User: The target is a HypC/HybG/HupF family hydrogenase formation chaperone from the Terrabacteria group.

Target sequence: MCLGLPGRVVDVTPGTDLARVDVAGIVRDIDLGLLDGPFVPGDYVLIHSGFALERMTTEEARDALDVFAGGSVVGRDETSEGTTP

Starting antibody Fv, numbered sequentially along each chain: VH: QVQLVQSGAEVKKPGASVKVSCKASGYTSTDYSIHWVRQAPGQGLEWMGYIFFAVGATKYHQNFKDRVTMTRDTSISTAYMELSRLRSDDTAVYYCARLKGKDSRTRVFAYWGQGTTVTVSS VL: DIVMSQSPSSLSASVGDRVTITCKSSQSIYISYSGKNYLAWYQQKPGKSPKLLIYWASTLESGVPDRFSGSGSGTDFTLTISSLQPEDFATYYCQQPYSGWTFGQGTKLEIK

In silico complex, binder last:
């Protein structure tokens, strides 16, 4: 997690290891070849230096994106303690 | 200045293993992969696979998958390629190489080691 | 694997000649969303490591003389040397980094 950013697959090129991936609002070419396919638009991956290192669940990606956005938002409606930054 | 410096020539018998090193300098090694490419005498270039330095993840070409192991030591910025169960047709110069950029826009080998000659003979 | 086929396997030429070397891929290596053909050319002299000349089919690597040029799209590509110099006698390889990394078998350019 510390070594990369979550990205959302936007488009894949059939027959290649390459995909367009939305990484923090910027679409980049990412190599998915270290991971077992197939990939479809909407899948999440952990990105480091132009390579996808792990598949992520939607929940994992949301949690990671919340952390990278610097948010203290907790997606629970039980009891919340605000964390002052 | 980016440099890839490889270990010296090796002479091996069939059935043995060889481990070639590639020491990287002049860049942040954990941002890149190291690829291995070999060239048999009088023959072309054959891609073997790569290791992604930060986490040690590997991808091997199918022709080598059962016999190759790629590793690295991040503390000395060094990648290793080990080929086991050597045959006479594994005689080649083995190169390490790095991509031009850390992104996947070009995916071309801009930097090469000097090569390591491995000779496999009875 | 995408197979890369070069032609000719060897050729002889004189200093000052214009030379063309062809490379054909077994499938298209064009990526529509990037607009790029993922095709590289390398030069290799005896006893030396390969040297990158061209990427994206037609973009010269920094420091490569402009007498080298690349062209082509899809499956058919050409390396051209407009006026051969003595230092250009070498073996030339095309390579696709589109799906894996595979090289053509090479074209040896010899002095006539």
């Amino acid at each position: 997690m510390c070594l990369g950013l979550p990205g959302r697959v936007v488009d894949v090129t059939p027959g290649t290891d390459l995909a367009r991936v939305d990484v923090a609002g910027i679409v980049r070419d990412i190599d998915l070849g270290l991971l077992d396919g197939p990939f479809v638009p909407g899948d999440y991956v952990l990105i480091h230096s132009g390579f996808a290192l792990e598949r992520m669940t939607t929940e994992e990606a949301r949690d990671a994106l919340d952390v990278f956005a610097g948010g203290s938002v907790v997606g629970r409606d039980e009891t919340s303690e605000g964390t002052t930054p | 200045q980016v440099q890839l410096v490889q270990s010296g020539a090796e002479v091996k018998k069939p059935g043995a293993s060889v481990k070639v090193s590639c020491k990287a300098s002049g860049y942040t090694s954990t941002d890149y992969s190291i690829h291995w490419v070999r060239q048999a005498p009088g023959q072309g270039l054959e891609w073997m696979g790569y290791i992604f330095f930060a986490v040690g993840a590997t991808k091997y070409h199918q022709n080598f998958k059962d016999r190759v192991t790629m590793t690295r030591d991040t503390s000395i910025s060094t990648a290793y390629m080990e080929l086991s169960r050597l045959r006479s047709d594994d005689t080649a110069v083995y190169y390490c190489a790095r991509l031009k950029g850390k992104d996947s826009r070009t995916r071309v080998f801009a930097y090469w080691g000097q090569g390591t000659t491995v000779t496999v003979s009875s | 694997d995408i197979v890369m086929s070069q032609s000719p396997s060897s050729l002889s030429a004189s200093v000052g000649d214009r030379v063309t070397i062809t490379c054909k891929s077994s499938q298209s290596i064009y990526i529509s969303y990037s607009g790029k053909n993922y095709l590289a050319w390398y030069q290799q002299k005896p006893g030396k490591s390969p040297k990158l000349l061209i990427y994206w089919a037609s973009t010269l690597e920094s420091g490569v003389p402009d007498r080298f040029s690349g062209s082509g799209s899809g499956t058919d590509f050409t390396l051209t040397i407009s006026s051969l110099q003595p230092e250009d006698f070498a073996t030339y390889y095309c390579q696709q980094p589109y799906s894996g990394w595979t090289f053509g078998q090479g074209t040896k350019l010899e002095i006539k």

All structures here are model-generated, and the effects on binding are predicted from them, not measured.

Heavy Ser104 hydrogen-bonds to the backbone of target Gly50. What does S104L do?

Advisor: It scores far below the parent sequence, and no reliable pose emerges. Leucine is bulkier and has no hydroxyl, so this spot probably needs a small polar side chain.

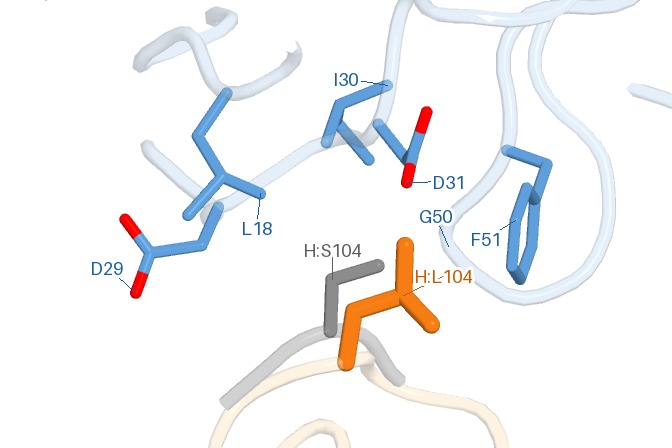
Heavy S104L laid onto the parent's pose, with the old side chain gray, the new one orange, and target Leu18, Asp29, Ile30, Asp31, Gly50 and Phe51 blue. Throughout, dashed lines are the polar contacts of just the one model drawn; a bond that most other predictions lack is treated as absent in the text.

User: Light Ser99 hydrogen-bonds to the backbone of target Gly15. How does S99R fare?

Advisor: The modelled interface deteriorates sharply, leaving the antibody's placement uncertain. Arginine may be too long to sit against this target loop as serine does.

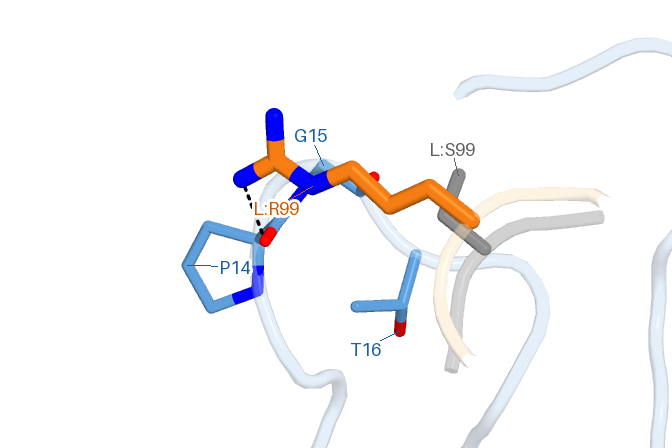
Light S99R with target Pro14, Gly15 and Thr16.

User: What about heavy D31S? The backbone of Asp31 hydrogen-bonds to target Ser49.

Advisor: It is predicted to be harmful, and yields no dependable pose. Serine could make the same backbone bond, so that contact does not explain the loss.

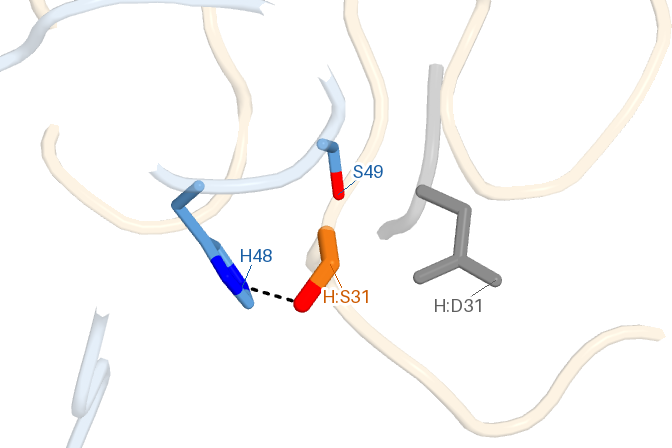
Heavy D31S with target His48 and Ser49.

User: Light Tyr98 rests against target Thr16. What happens with Y98F?

Advisor: This variant scores below the parent sequence. Phenylalanine keeps target Thr16 and adds Leu18, but light Ser99 loses its bond to target Gly15. The tyrosine hydroxyl may help position light CDR3.

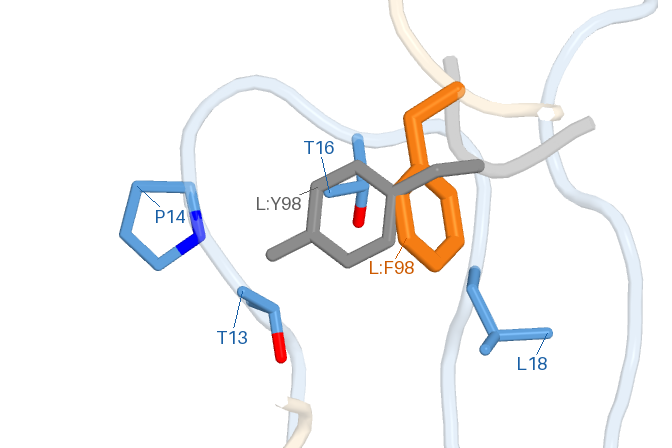
Light Y98F with target Thr13, Pro14, Thr16 and Leu18.

User: Heavy Leu99 lies against target Phe51. And L99Q?

Advisor: It is predicted to be very harmful, with no convincing pose. A polar amide is probably a poor substitute for leucine's hydrocarbon beside that aromatic ring.

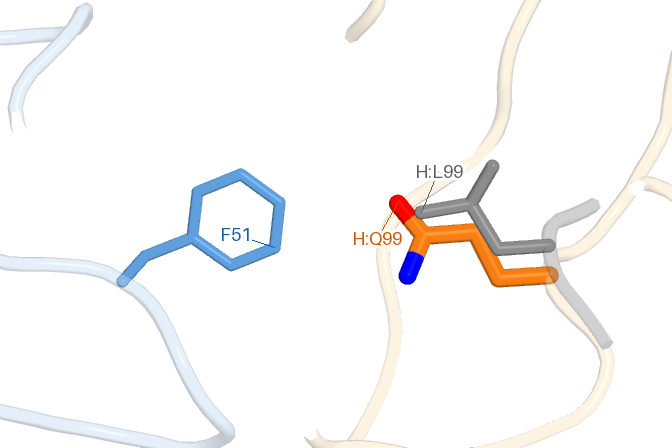
Heavy L99Q with target Phe51.

User: Heavy Arg105 has no consistent target contact. Does R105A matter?

Advisor: It is predicted to be harmless but no better, so the parent sequence stays. Alanine also makes no lasting contact, suggesting that the arginine contributes little.

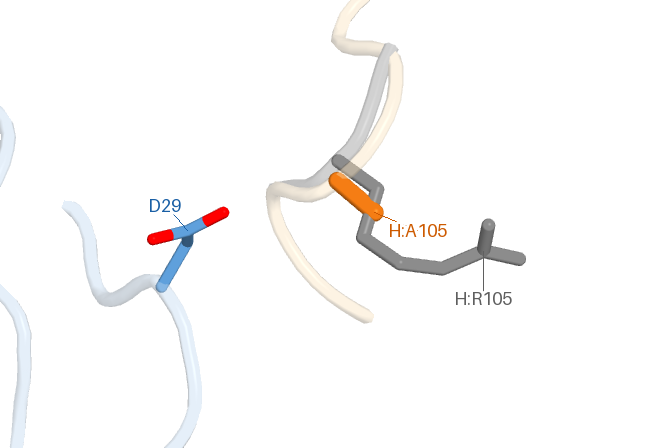
Heavy R105A with target Asp29.

User: Heavy Ala57 touches target Leu34. What does A57W do?

Advisor: It scores far below the parent sequence and cannot be placed reliably. The large indole probably does not fit where a methyl group meets the target.

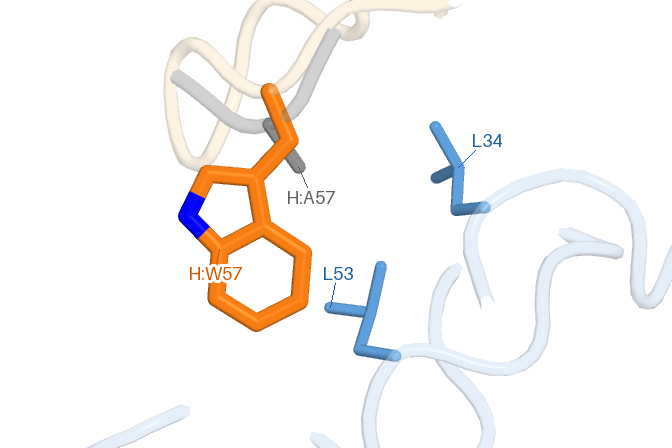
Heavy A57W with target Leu34 and Leu53.

User: What about heavy R105Y, at the arginine that lacks a steady partner?

Advisor: The modelled interface improves, and this becomes the parent sequence. Tyrosine has no steady partner either, but heavy Ser104 now packs against target Gly50, and light Tyr33 against target Val27 and Arg28. Hydrogen bonds from heavy Thr30 to target His48 and light Ser99 to target Gly15 disappear. Since alanine was neutral, the gain likely comes from the ring influencing loop shape rather than from charge removal alone.

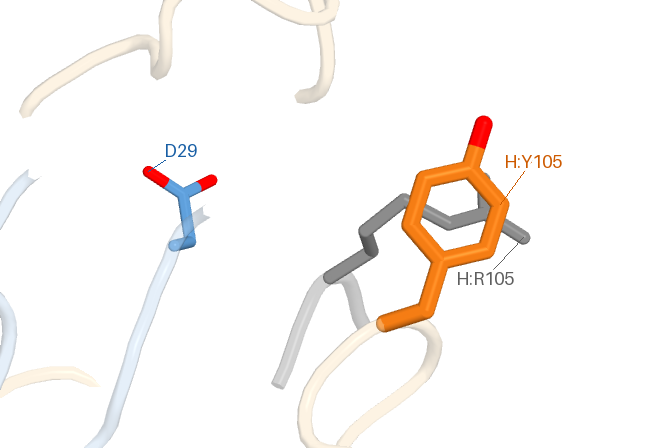
Heavy R105Y with target Asp29.

User: Heavy Asp103 only grazes target Ser49 and Gly50. How does D103S fare?

Advisor: It is predicted to be very harmful. Serine still brushes target Gly50, but heavy Ser104 moves its packing from there to target Phe51, and light Tyr98 loses a backbone bond with target Asp17. The aspartate may hold heavy CDR3 in shape.

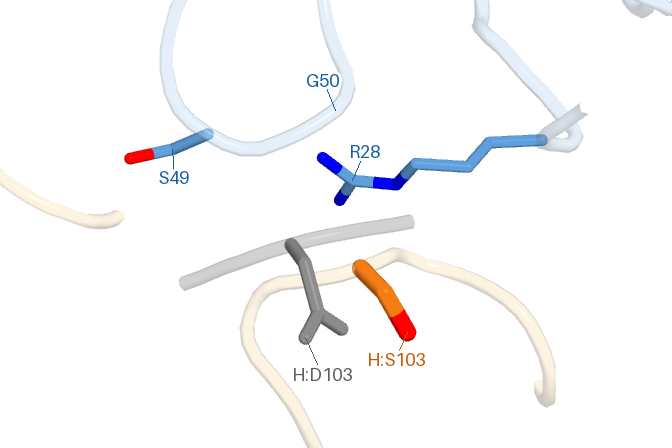
Heavy D103S with target Arg28, Ser49 and Gly50.

User: Light Tyr98 now touches target Thr16 and Leu18 and shares a backbone hydrogen bond with Asp17. What does Y98F do in this parent?

Advisor: The modelled interface deteriorates greatly. The ring keeps both packing partners, but the backbone bond goes, and light Tyr33 leaves target Val27 and Arg28. Again, the hydroxyl seems to help set the loop's position.

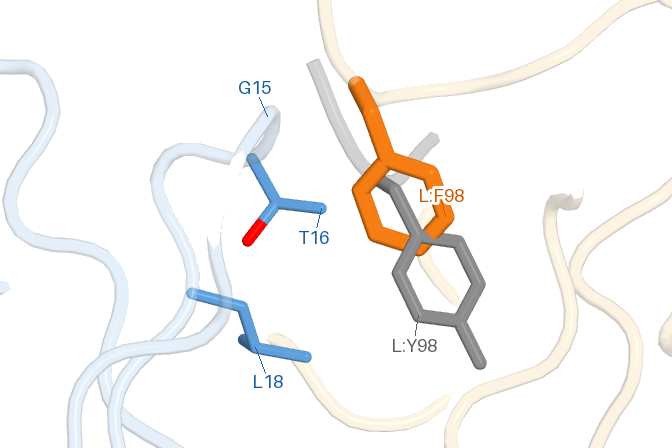
Light Y98F with target Gly15, Thr16 and Leu18.

User: And heavy L99P, where leucine meets target Phe51?

Advisor: That scores far below the parent sequence. Proline makes no stable target contact, and light Tyr98 and Gly100 lose their backbone bonds to target Asp17. As with glutamine, losing leucine's hydrophobic packing is a likely cause, and proline may also distort the loop.

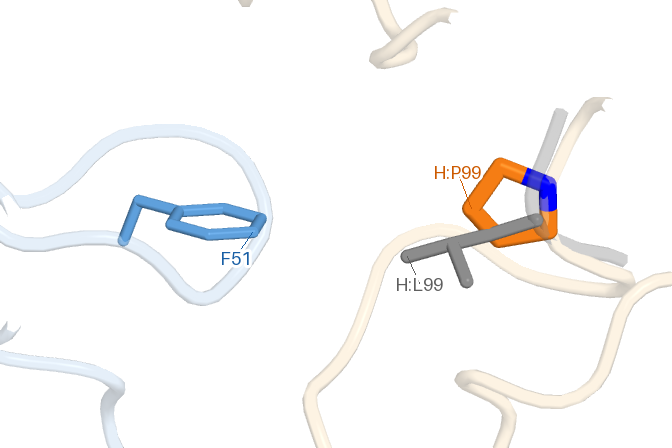
Heavy L99P with target Phe51.

User: Light Ser34 just brushes target Asp29. What happens with S34T?

Advisor: The change is predicted to be harmful. Threonine touches that aspartate just as lightly, while light Tyr33 loses target Arg28 and heavy Thr30 regains its bond to target His48. The added methyl may disturb the neighbouring tyrosine, though the contacts give no clear answer.

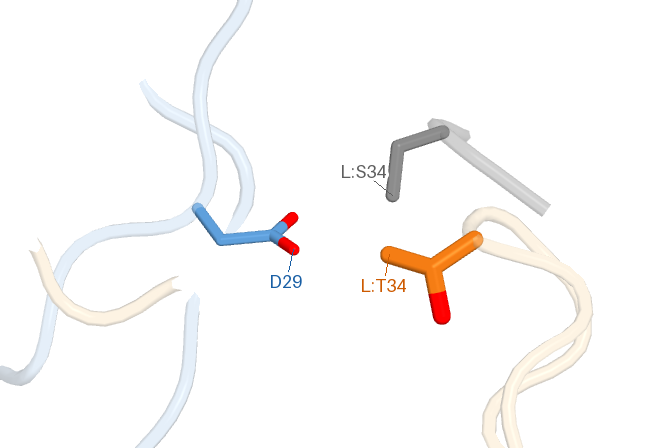
Light S34T with target Asp29.

User: Light Ser99 now only skims target Gly15, Thr16 and Asp17. How does S99R fare here?

Advisor: It scores below the parent sequence. Arginine lies against target Thr16, but the pose shifts, separating light Tyr38 from target Leu18 and breaking the backbone bond between light Tyr98 and target Asp17. Accommodating its length apparently costs more than it brings.

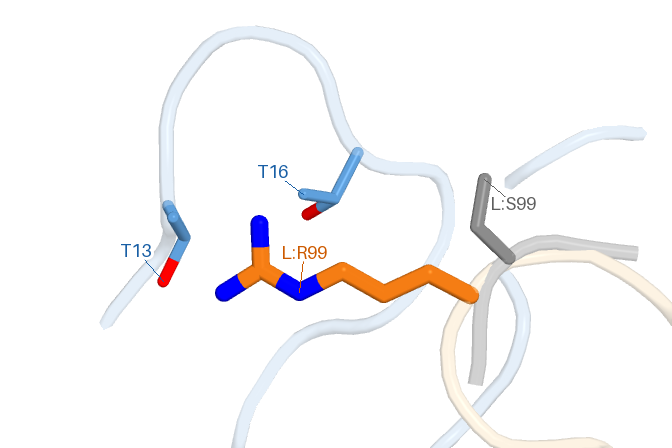
Light S99R with target Thr13 and Thr16, the parent laid onto the new pose.

User: Heavy Phe52 contacts target Leu34, His48, Ser49, Phe51 and Leu53. What does F52I do?

Advisor: It scores above the parent sequence and is carried forward. Isoleucine touches only target Phe51, and the pose shifts. Heavy Ser33 gains that same ring and heavy Val55 reaches target Leu3, while heavy Ala57 leaves target Leu34. The smaller hydrophobic side chain may let the antibody settle better, even though heavy Asp103 comes near the like charge of target Asp29.

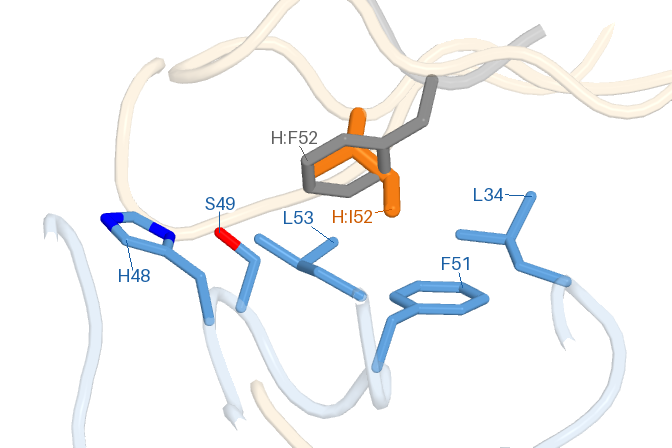
Heavy F52I with target Leu34, His48, Ser49, Phe51 and Leu53.

User: In this parent, light Ser99 again hydrogen-bonds to the backbone of target Gly15. What about S99T?

Advisor: It scores about level, so serine stays. Threonine only grazes target Gly15, Thr16 and Asp17. Given the arginine results, small size may matter more here than the hydrogen bond.

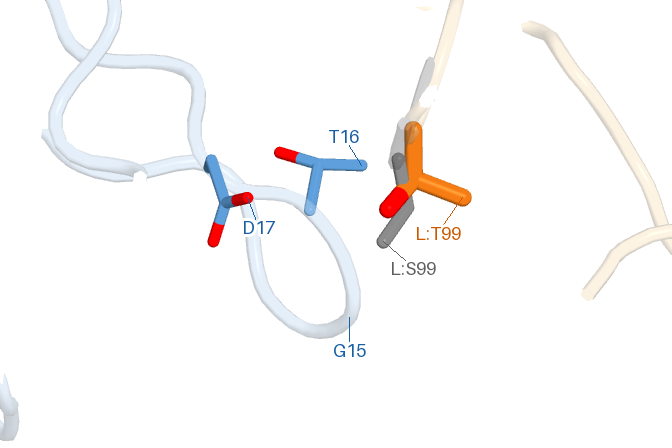
Light S99T with target Gly15, Thr16 and Asp17.

User: Heavy Ser33 sits against target Phe51. How does S33W fare?

Advisor: The modelled interface deteriorates severely, and no trustworthy pose remains. Tryptophan probably takes up space that the target's ring needs.

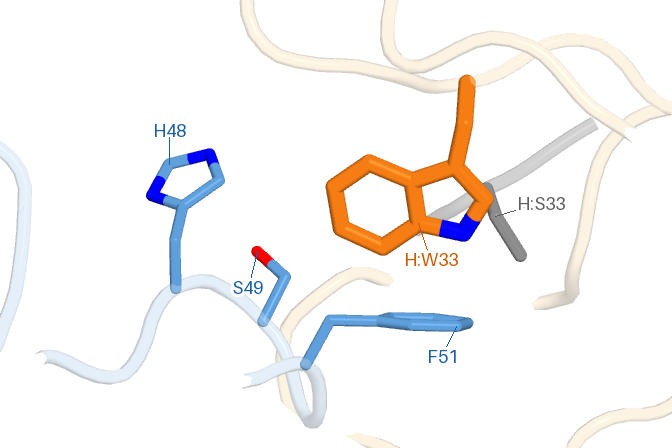
Heavy S33W with target His48, Ser49 and Phe51.

User: Light Pro97 makes no lasting target contact. What happens with P97G?

Advisor: It is predicted to be helpful and is kept. Glycine makes no lasting contact either, but light Ile31 gains target Thr16, light Tyr33 bonds to the backbone of target Leu18, and heavy Ser104 bonds to that of target Gly50. Light Ser99 gives up its bond to target Gly15. A more flexible light CDR3 may let nearby loops fit more closely.

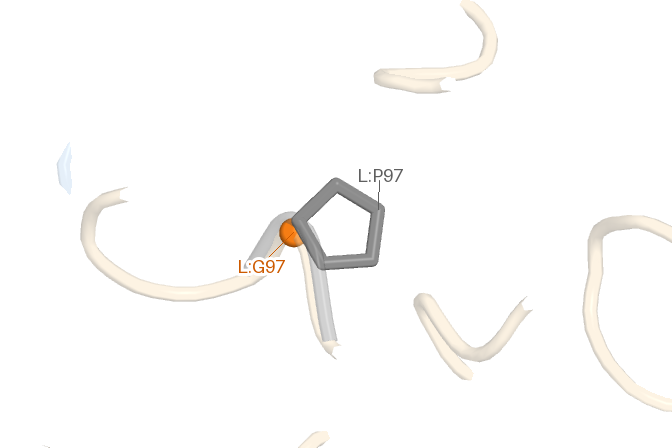
Light P97G, with the parent laid onto the new pose.

User: Which design is best overall?

Advisor: The one combining heavy F52I/R105Y with light P97G. It scores far above the start, and its interface is predicted with confidence.

Its sequence: VH: QVQLVQSGAEVKKPGASVKVSCKASGYTSTDYSIHWVRQAPGQGLEWMGYIIFAVGATKYHQNFKDRVTMTRDTSISTAYMELSRLRSDDTAVYYCARLKGKDSYTRVFAYWGQGTTVTVSS VL: DIVMSQSPSSLSASVGDRVTITCKSSQSIYISYSGKNYLAWYQQKPGKSPKLLIYWASTLESGVPDRFSGSGSGTDFTLTISSLQPEDFATYYCQQGYSGWTFGQGTKLEIK

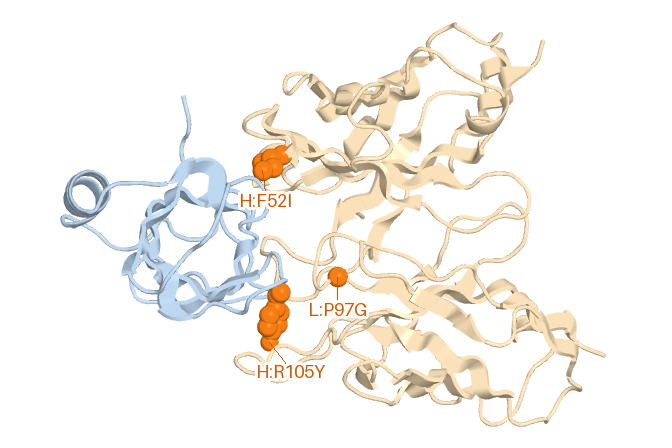
The final complex, with the target pale blue, the antibody pale orange and the side chains that differ from the start as orange spheres.

User: What does this target want from a binder?

Advisor: The predictions favor compact hydrophobic packing around target Phe51, Leu34 and Leu53, supplied by heavy Ser33, Tyr50, Ile52 and Val55. Isoleucine does better than phenylalanine at heavy 52. Leucine is preferred at heavy 99, although its contact with target Phe51 does not persist in the final model.

They also favor hydrogen bonds to the target's backbone. Small, polar heavy Ser104 reaches target Asp29 and Gly50, while light Tyr98, best with its hydroxyl, follows the target loop from Pro14 to Asp17. Light Tyr33 bonds to target Leu18 and Ala19, and heavy Arg107 forms salt bridges with target Asp17 and Asp31, though no variant tests those two antibody positions.

Behind these contacts, the predictions favor tyrosine at heavy 105 and glycine at light 97, probably for their effects on loop shape. They argue against tryptophan at heavy 33 or 57, glutamine or proline at heavy 99, leucine at heavy 104, arginine at light 99, threonine at light 34, and serine in place of heavy Asp31 or Asp103.